Substitutions in a minibinder against a bacterial ArsR-type helix-turn-helix protein

The starting design was a helical minibinder of 94 residues that laid its first and third helices against a bacterial HTH ArsR-type domain-containing protein. Nothing was assayed: all structures and effects on binding were predicted by a model.

Target sequence: MKTEDHSFLKSETIENVSRIFKVLADPTRIKILYLLSQEECNVNHIAEVLEMSQSAVSHQLSMLRNLRLVKYRREEKTLFYSCDDEHVISLLKQAIEHSEHH

Starting binder: QKLLSDEDNLRYYAKMDELMALLNQYAAAHKAGASDAELSAIVKSMRKIERQMAAIEGFEEGLDEMFFKMNAKFLGIMDPNFDEAQFRRLFDAN

Predicted starting complex, target first:
């Protein structure tokens, strides 16, 4: 009888987990994800709050949306962004909580 | 920082979506073993979109390095075997 070695993570899982941590390892993306965890925002609002250029925010939002971490809804000519992955937000919040106690 | 009109913002975001699709195509083609010529064609399309985005913001030049860095960051996240030196050569050639 042959059993699989469940001590190993599948290569696909390792790659996906690595990608999540690469995303979270950026101060700009941390700020954006945290802000969007608190309220729905358009690009101008995010840019104002975080004191960033609109192009930098837009680039980060497009990356995050492609990775399914944020979503948007369109209202007339404006896109409103919000978080799309409660698990990744939970990881971020745990990391923030850890940092604030150490 | 420069604020764009609502109309210009929508145009900019549409271009950004096109750029992200091209970045995904580049990553997929590279993973599939595409030649430099095949990758260069994708980069040429990316550079065209990026110049259109710069024009919407009112810049003539000086954004190339910003786009390179943002594109390389994205590709490095998407592809564990991303070859930044190869991408630099293809980017600079287009």
């Amino acid at each position: 009888m042959k059993t699989e070695d469940h001590s190993f993570l599948k290569s696909e899982t390792i790659e996906n987990v690595s990608r999540i941590f690469k995303v979270l390892a950026d101060p700009t993306r941390i700020k954006i994800l945290y802000l969007l965890s608190q309220e729905e925002c358009n690009v101008n609002h995010i840019a104002e709050v975080l004191e960033m250029s609109q192009s930098a925010v837009s680039h980060q939002l497009s990356m995050l949306r492609n990775l399914r971490l944020v979503k948007y809804r369109r209202e007339e000519k404006t896109l409103f962004y919000s978080c799309d992955d409660e698990h990744v937000i939970s990881l971020l919040k745990q990391a923030i909580e850890h940092s604030e106690h150490h | 920082q420069k604020l764009l009109s609502d109309e210009d913002n929508l145009r900019y975001y549409a271009k950004m979506d096109e750029l992200m699709a091209l970045l995904n195509q580049y990553a997929a083609a590279h993973k599939a073993g595409a030649s430099d010529a095949e990758l260069s064609a994708i980069v040429k399309s990316m550079r065209k979109i990026e110049r259109q985005m710069a024009a919407i913001e009112g810049f003539e030049e000086g954004l190339d390095e910003m786009f390179f860095k943002m594109n390389a960051k994205f590709l490095g996240i998407m592809d564990p075997n991303f070859d930044e030196a190869q991408f630099r050569r293809l980017f600079d050639a287009n």

Binder helix 1 ran from target K77 and the neighbouring strands across the helix carrying target S55 to N66. Helix 3 met that same helix and reached target R19, K22, V23 and D26, while the binder's N-terminal loop rested on target S53 and Q54.

1. Against the starting design, D6→A, L10→H and N71→F were predicted to make a far poorer binder. The variant could not be placed reliably. In helix 1, D6 and L10 had lain against target K77, with L10 also on R74; N71 in helix 3 had only grazed target H59. Removing an acid and a hydrophobic group beside those long basic side chains may have hurt, but no substitution was isolated.

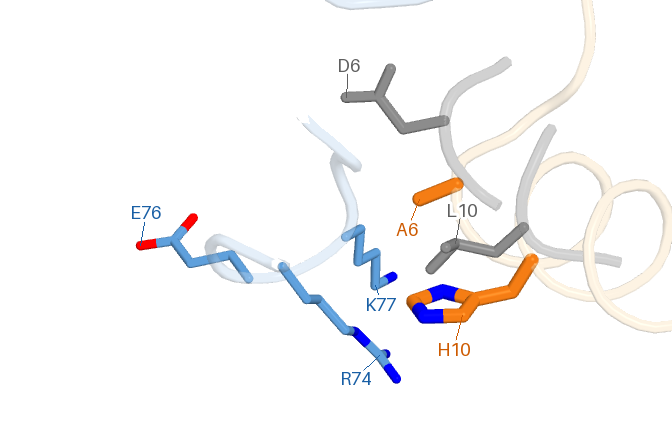
L10→H and D6→A laid onto the earlier pose, with old side chains gray, new ones orange, and target R74, E76 and K77 blue. Here and below, any dashes link polar atoms that lie close in one sampled model; a bond that most other predictions lack is treated as absent in the text.

2. In the modelled complex, the variant with L10→R and F74→L bound far less favorably than the starting design. No dependable pose emerged. Arginine would bring positive charge toward target R74 and K77, and leucine might cover target M63 and N66 less well than the helix 3 ring had.

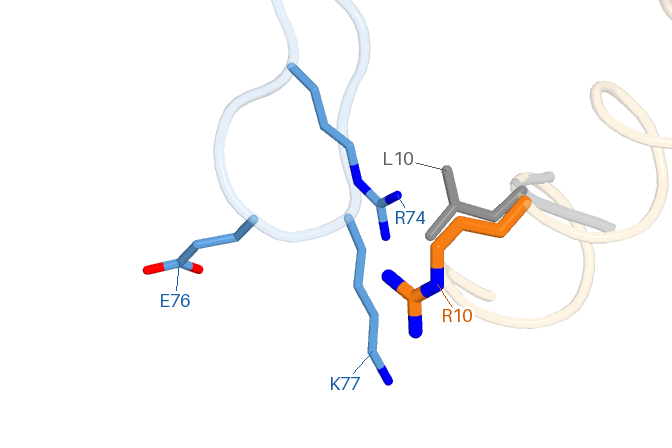
L10→R laid onto the earlier pose beside target R74, E76 and K77.

3. With F74→Y, the predicted interaction gained strength over the starting design. Tyrosine kept the ring against target M63 and added a hydrogen bond to N66, apparently suiting a site that was part nonpolar, part polar. Binder D6 and N9 also gained hydrogen bonds to target T78 and N44, respectively. This became the working design.

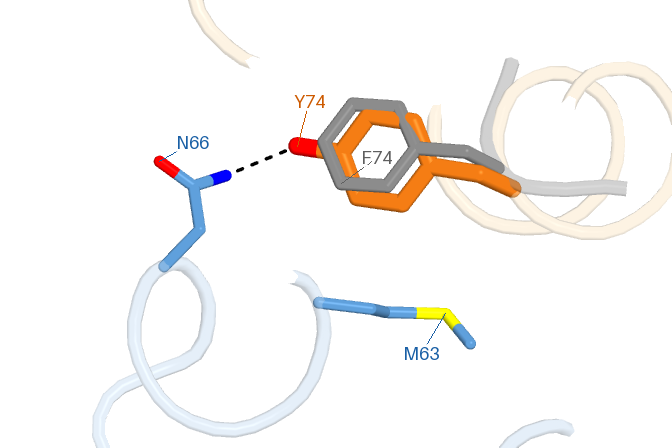
F74→Y with target M63 and N66.

4. The mutant with L4→Y, M16→H and N24→Q looked like a large step backward in the predictions. Its placement was uncertain. Loop residue L4 had made backbone hydrogen bonds to target N44 and Q54; in helix 1, M16 had covered target S58, H59 and S62, and N24 had bonded to target N66. Any of these could have been disturbed.

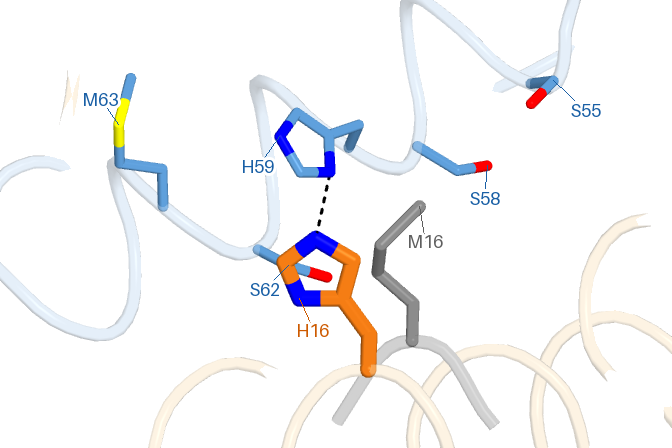
M16→H among target S58, H59 and S62.

5. L10→W weakened predicted affinity relative to the working design. Leucine had touched target K77 and L79, whereas tryptophan touched R74 and L79. The bulky ring may have fitted this strand surface less well.

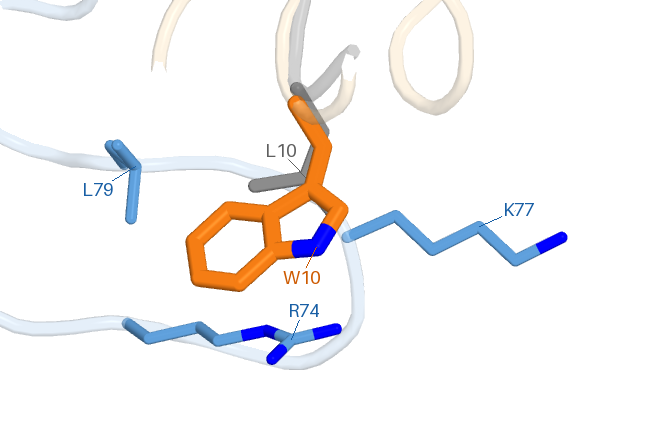
L10→W with target R74, K77 and L79.

6. Against the working design, Y12→S was predicted to leave a poorer binder. The helix 1 tyrosine had rested on target S55 and S58, but serine scarcely reached Q54. A new contact between binder E57 and target S55 apparently did not make up for the lost bulk.

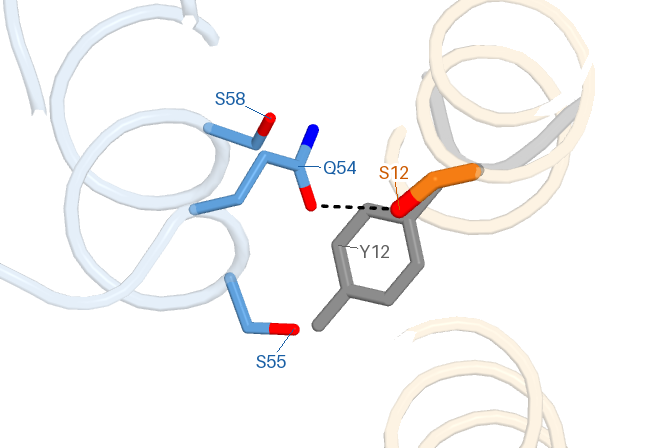
Y12→S near target Q54, S55 and S58.

7. In the modelled complex, the E7→R variant bound less favorably than the working design. A salt bridge from helix 1 to target K77 gave way to two neighbouring positive charges, the likely cause. Binder D6 also lost its hydrogen bond to target T78.

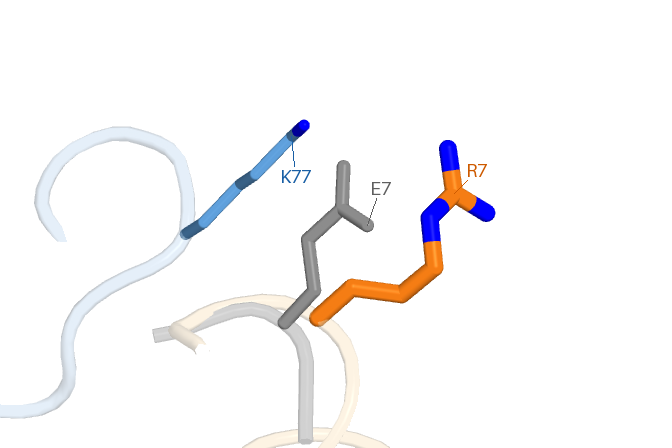
E7→R beside target K77.

8. With Q1→F, L3→F and I77→V, the computed interaction lost strength against the working design. In the binder's loop, F1 added target M52 while F3 lost Q54; in helix 3, valine exchanged target V23 for K22. Their separate effects remained unknown.

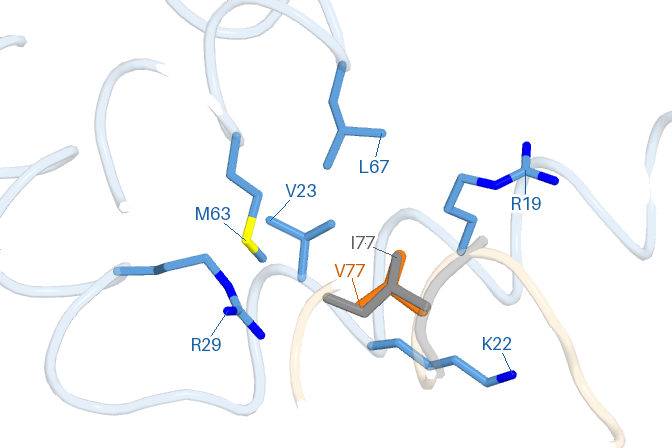
I77→V with target R19, K22 and V23.

9. M70→A looked like a wash in the predictions and was not kept. The helix 3 methionine had touched target H59 and Q60, and alanine retained only H59, suggesting that the longer reach added little.

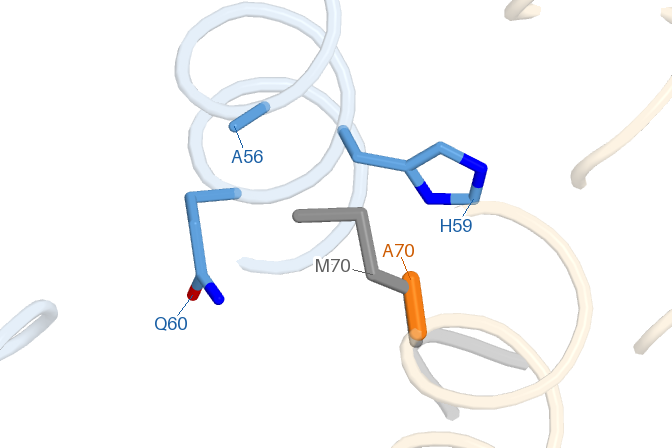
M70→A near target A56, H59 and Q60.

10. Y74→V with I77→E greatly weakened predicted affinity relative to the working design. No convincing arrangement was found. Valine removed the ring and hydroxyl that had met target M63 and N66, and glutamate brought charge to where isoleucine had lain on target R19 and V23. That patch may need nonpolar contact despite its basic residues.

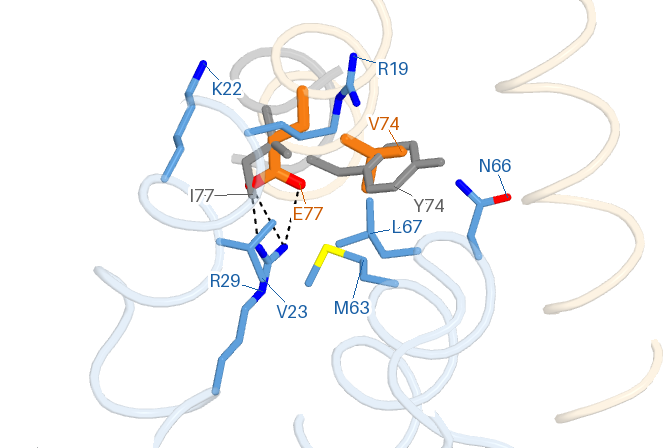
I77→E and Y74→V with target R19, V23, M63 and N66.

11. Against the working design, D6→Y was predicted to give a poorer binder. Tyrosine hydrogen-bonded to target R74 instead of T78, while binder N9 lost its bond to target N44 and binder L10 left target K77 and L79. The ring seemed to make its contacts at its neighbours' expense.

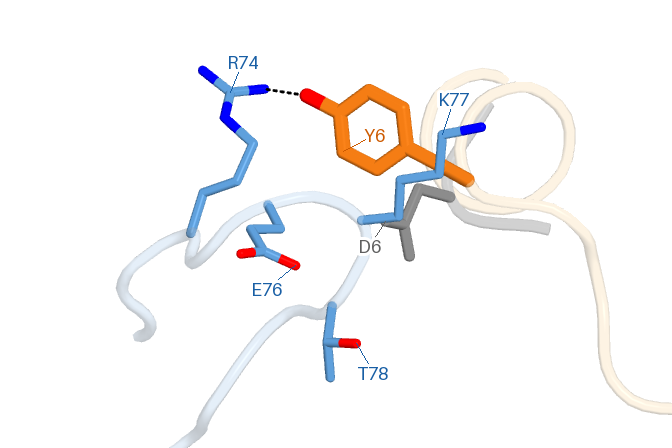
D6→Y near target R74, K77 and T78, with the old binder laid onto the new pose.

12. In the modelled complex, the Y13→H variant bound more favorably than the working design. This helix 1 position stayed against target Y72 and L79, but its hydrogen bond moved from target R65 to Y81. The smaller polar ring perhaps fitted the strands better, and it was carried forward.

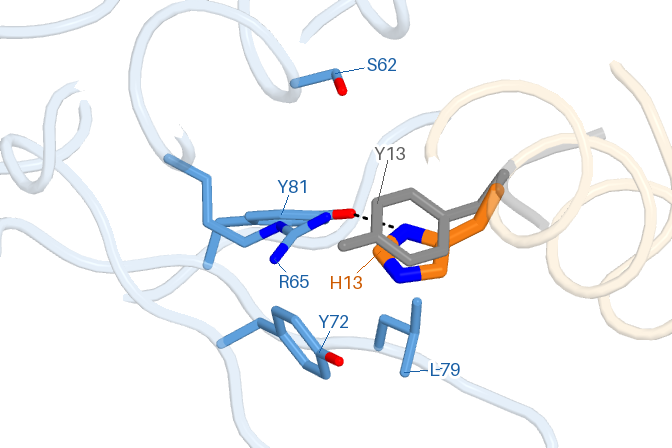
Y13→H among target R65, Y72, L79 and Y81.

13. With Y12→M, A14→D and F59→G, the predicted interaction gained strength over the working design, and all three were kept. Methionine only brushed target S55 and S58, where tyrosine had packed, and binder positions 14 (helix 1) and 59 (a loop) had no lasting target contact before or after. Binder H13 gained target R65 and binder M16 gained target S55, but the contacts did not clearly explain the result.

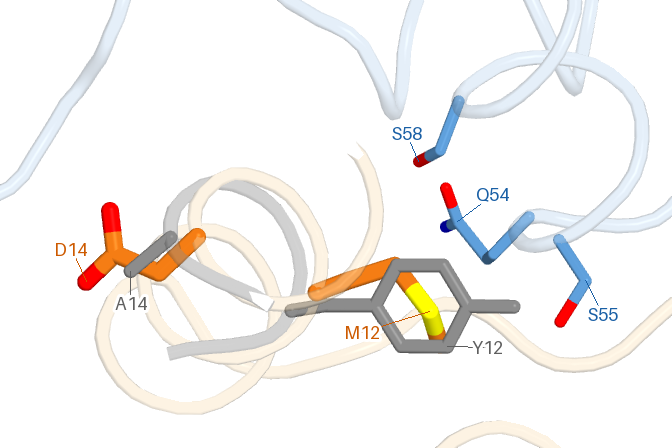
Y12→M and A14→D with target Q54, S55 and S58.

14. The mutant with D6→S, L10→D and H13→I looked like a large step backward in the predictions. D10 formed a salt bridge with target R74 but gave up leucine's packing. Serine lost the hydrogen bond to target T78, and isoleucine kept only target L79 of histidine's partners. The new charge pair presumably could not offset these losses.

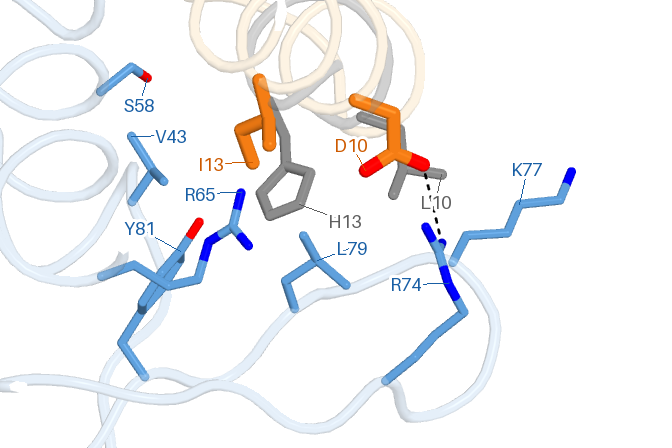
H13→I and L10→D with target R65, R74, L79 and Y81.

15. D6→E left predicted affinity about as it was, so aspartate stayed. Glutamate remained against target K77 and T78 and hydrogen-bonded to N44 instead of T78. Either acid seemed able to find a partner here.

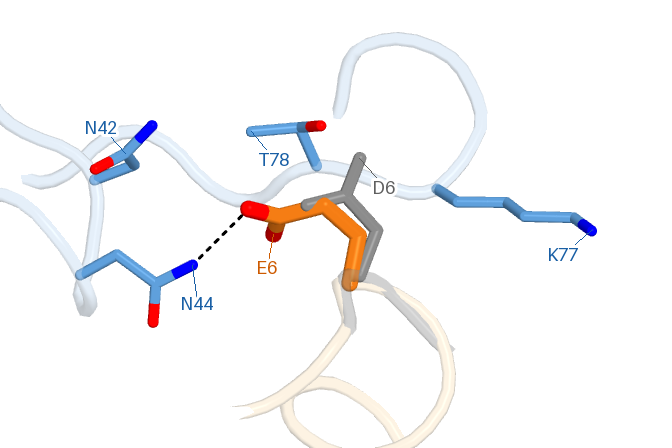
D6→E near target N44, K77 and T78.

16. Against the working design, N71→M was predicted to leave a poorer binder. By now the asparagine hydrogen-bonded to target H59, whereas methionine found no stable partner. Losing that bond probably mattered, although binder L3 and L4 also lost contacts with target N44.

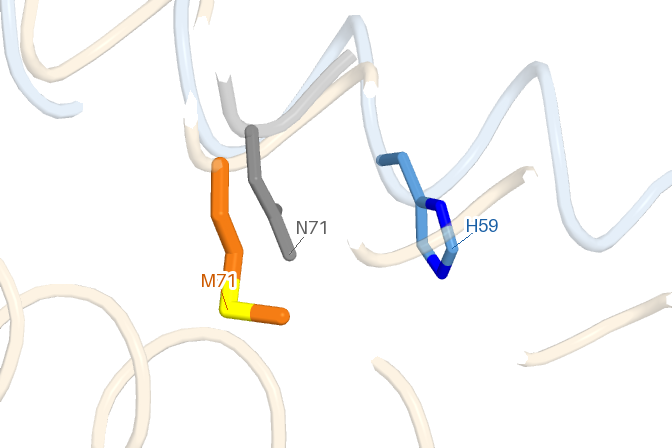
N71→M beside target H59.

17. In the modelled complex, the variant with Q1→W and M53→L bound more favorably than the working design, and both were kept. Glutamine had hydrogen-bonded to the backbone of target A47 and M52; tryptophan instead spread over A47, E51, M52 and S53. Binder K2 gained a backbone hydrogen bond to target Q54. Binder position 53, in helix 2, only skimmed target S55 either way, so the broad ring was a plausible contributor, though untested alone.

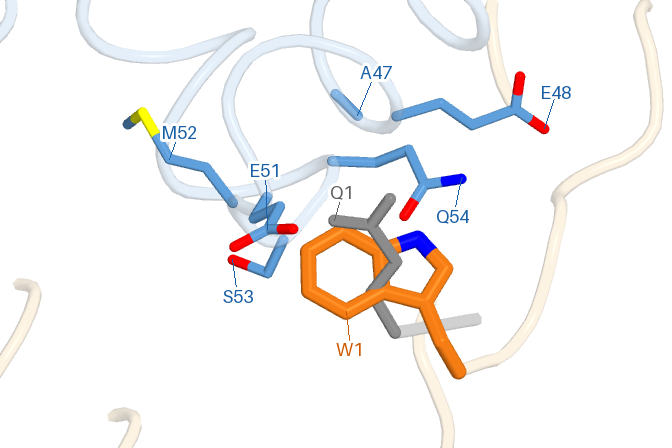
Q1→W with target A47, E51, M52 and S53.

18. With I77→M, the computed interaction roughly kept the strength of the working design, so isoleucine stayed. Methionine held target K22 and V23 while losing R19, suggesting that another sizeable nonpolar side chain could serve.

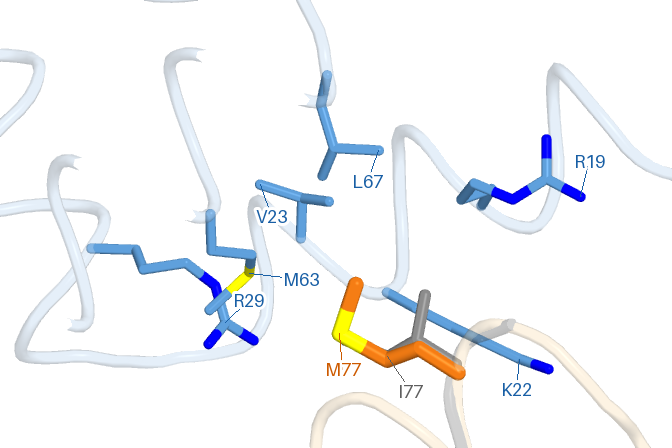
I77→M with target R19, K22 and V23.

The best design came from trial 17 and carried Q1→W, Y12→M, Y13→H, A14→D, M53→L, F59→G and F74→Y. It was predicted to bind far better than the start, with a confidently modelled interface.

Final binder: WKLLSDEDNLRMHDKMDELMALLNQYAAAHKAGASDAELSAIVKSMRKIERQLAAIEGGEEGLDEMFFKMNAKYLGIMDPNFDEAQFRRLFDAN

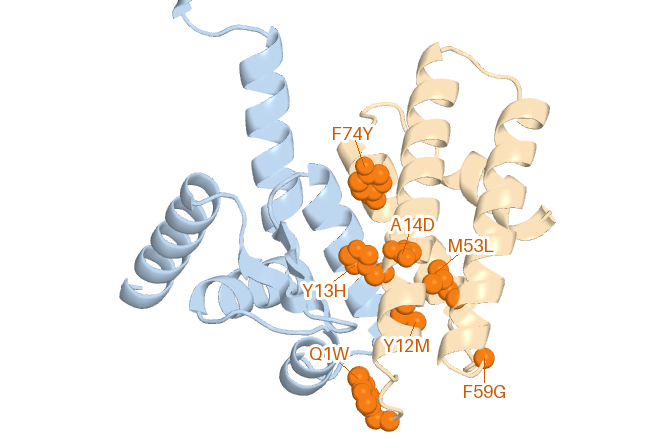
The whole final complex, with the target pale blue, the binder pale orange and side chains that differ from the start as orange spheres.

Along binder helix 1, the predictions favored acids at positions 6 and 7 beside target K77, leucine at 10 against target L79, a sizeable side chain at 12 over target S55 and S58, and histidine at 13 bonding to target Y81. Binder M16, D17, M20 and N24 lined the central target helix but were never varied alone. In helix 3, the predictions favored asparagine at 71 for target H59, tyrosine at 74 for target M63 and N66, and isoleucine or methionine at 77 over target V23, while position 70 tolerated alanine. Tryptophan at position 1 was favored as part of a pair.

The predictions disfavored positive charge near target K77, large rings at binder positions 6 and 10, serine at 12, and loss of the polar group at 71. The steepest predicted losses came from combined substitutions that changed several contacting side chains at once.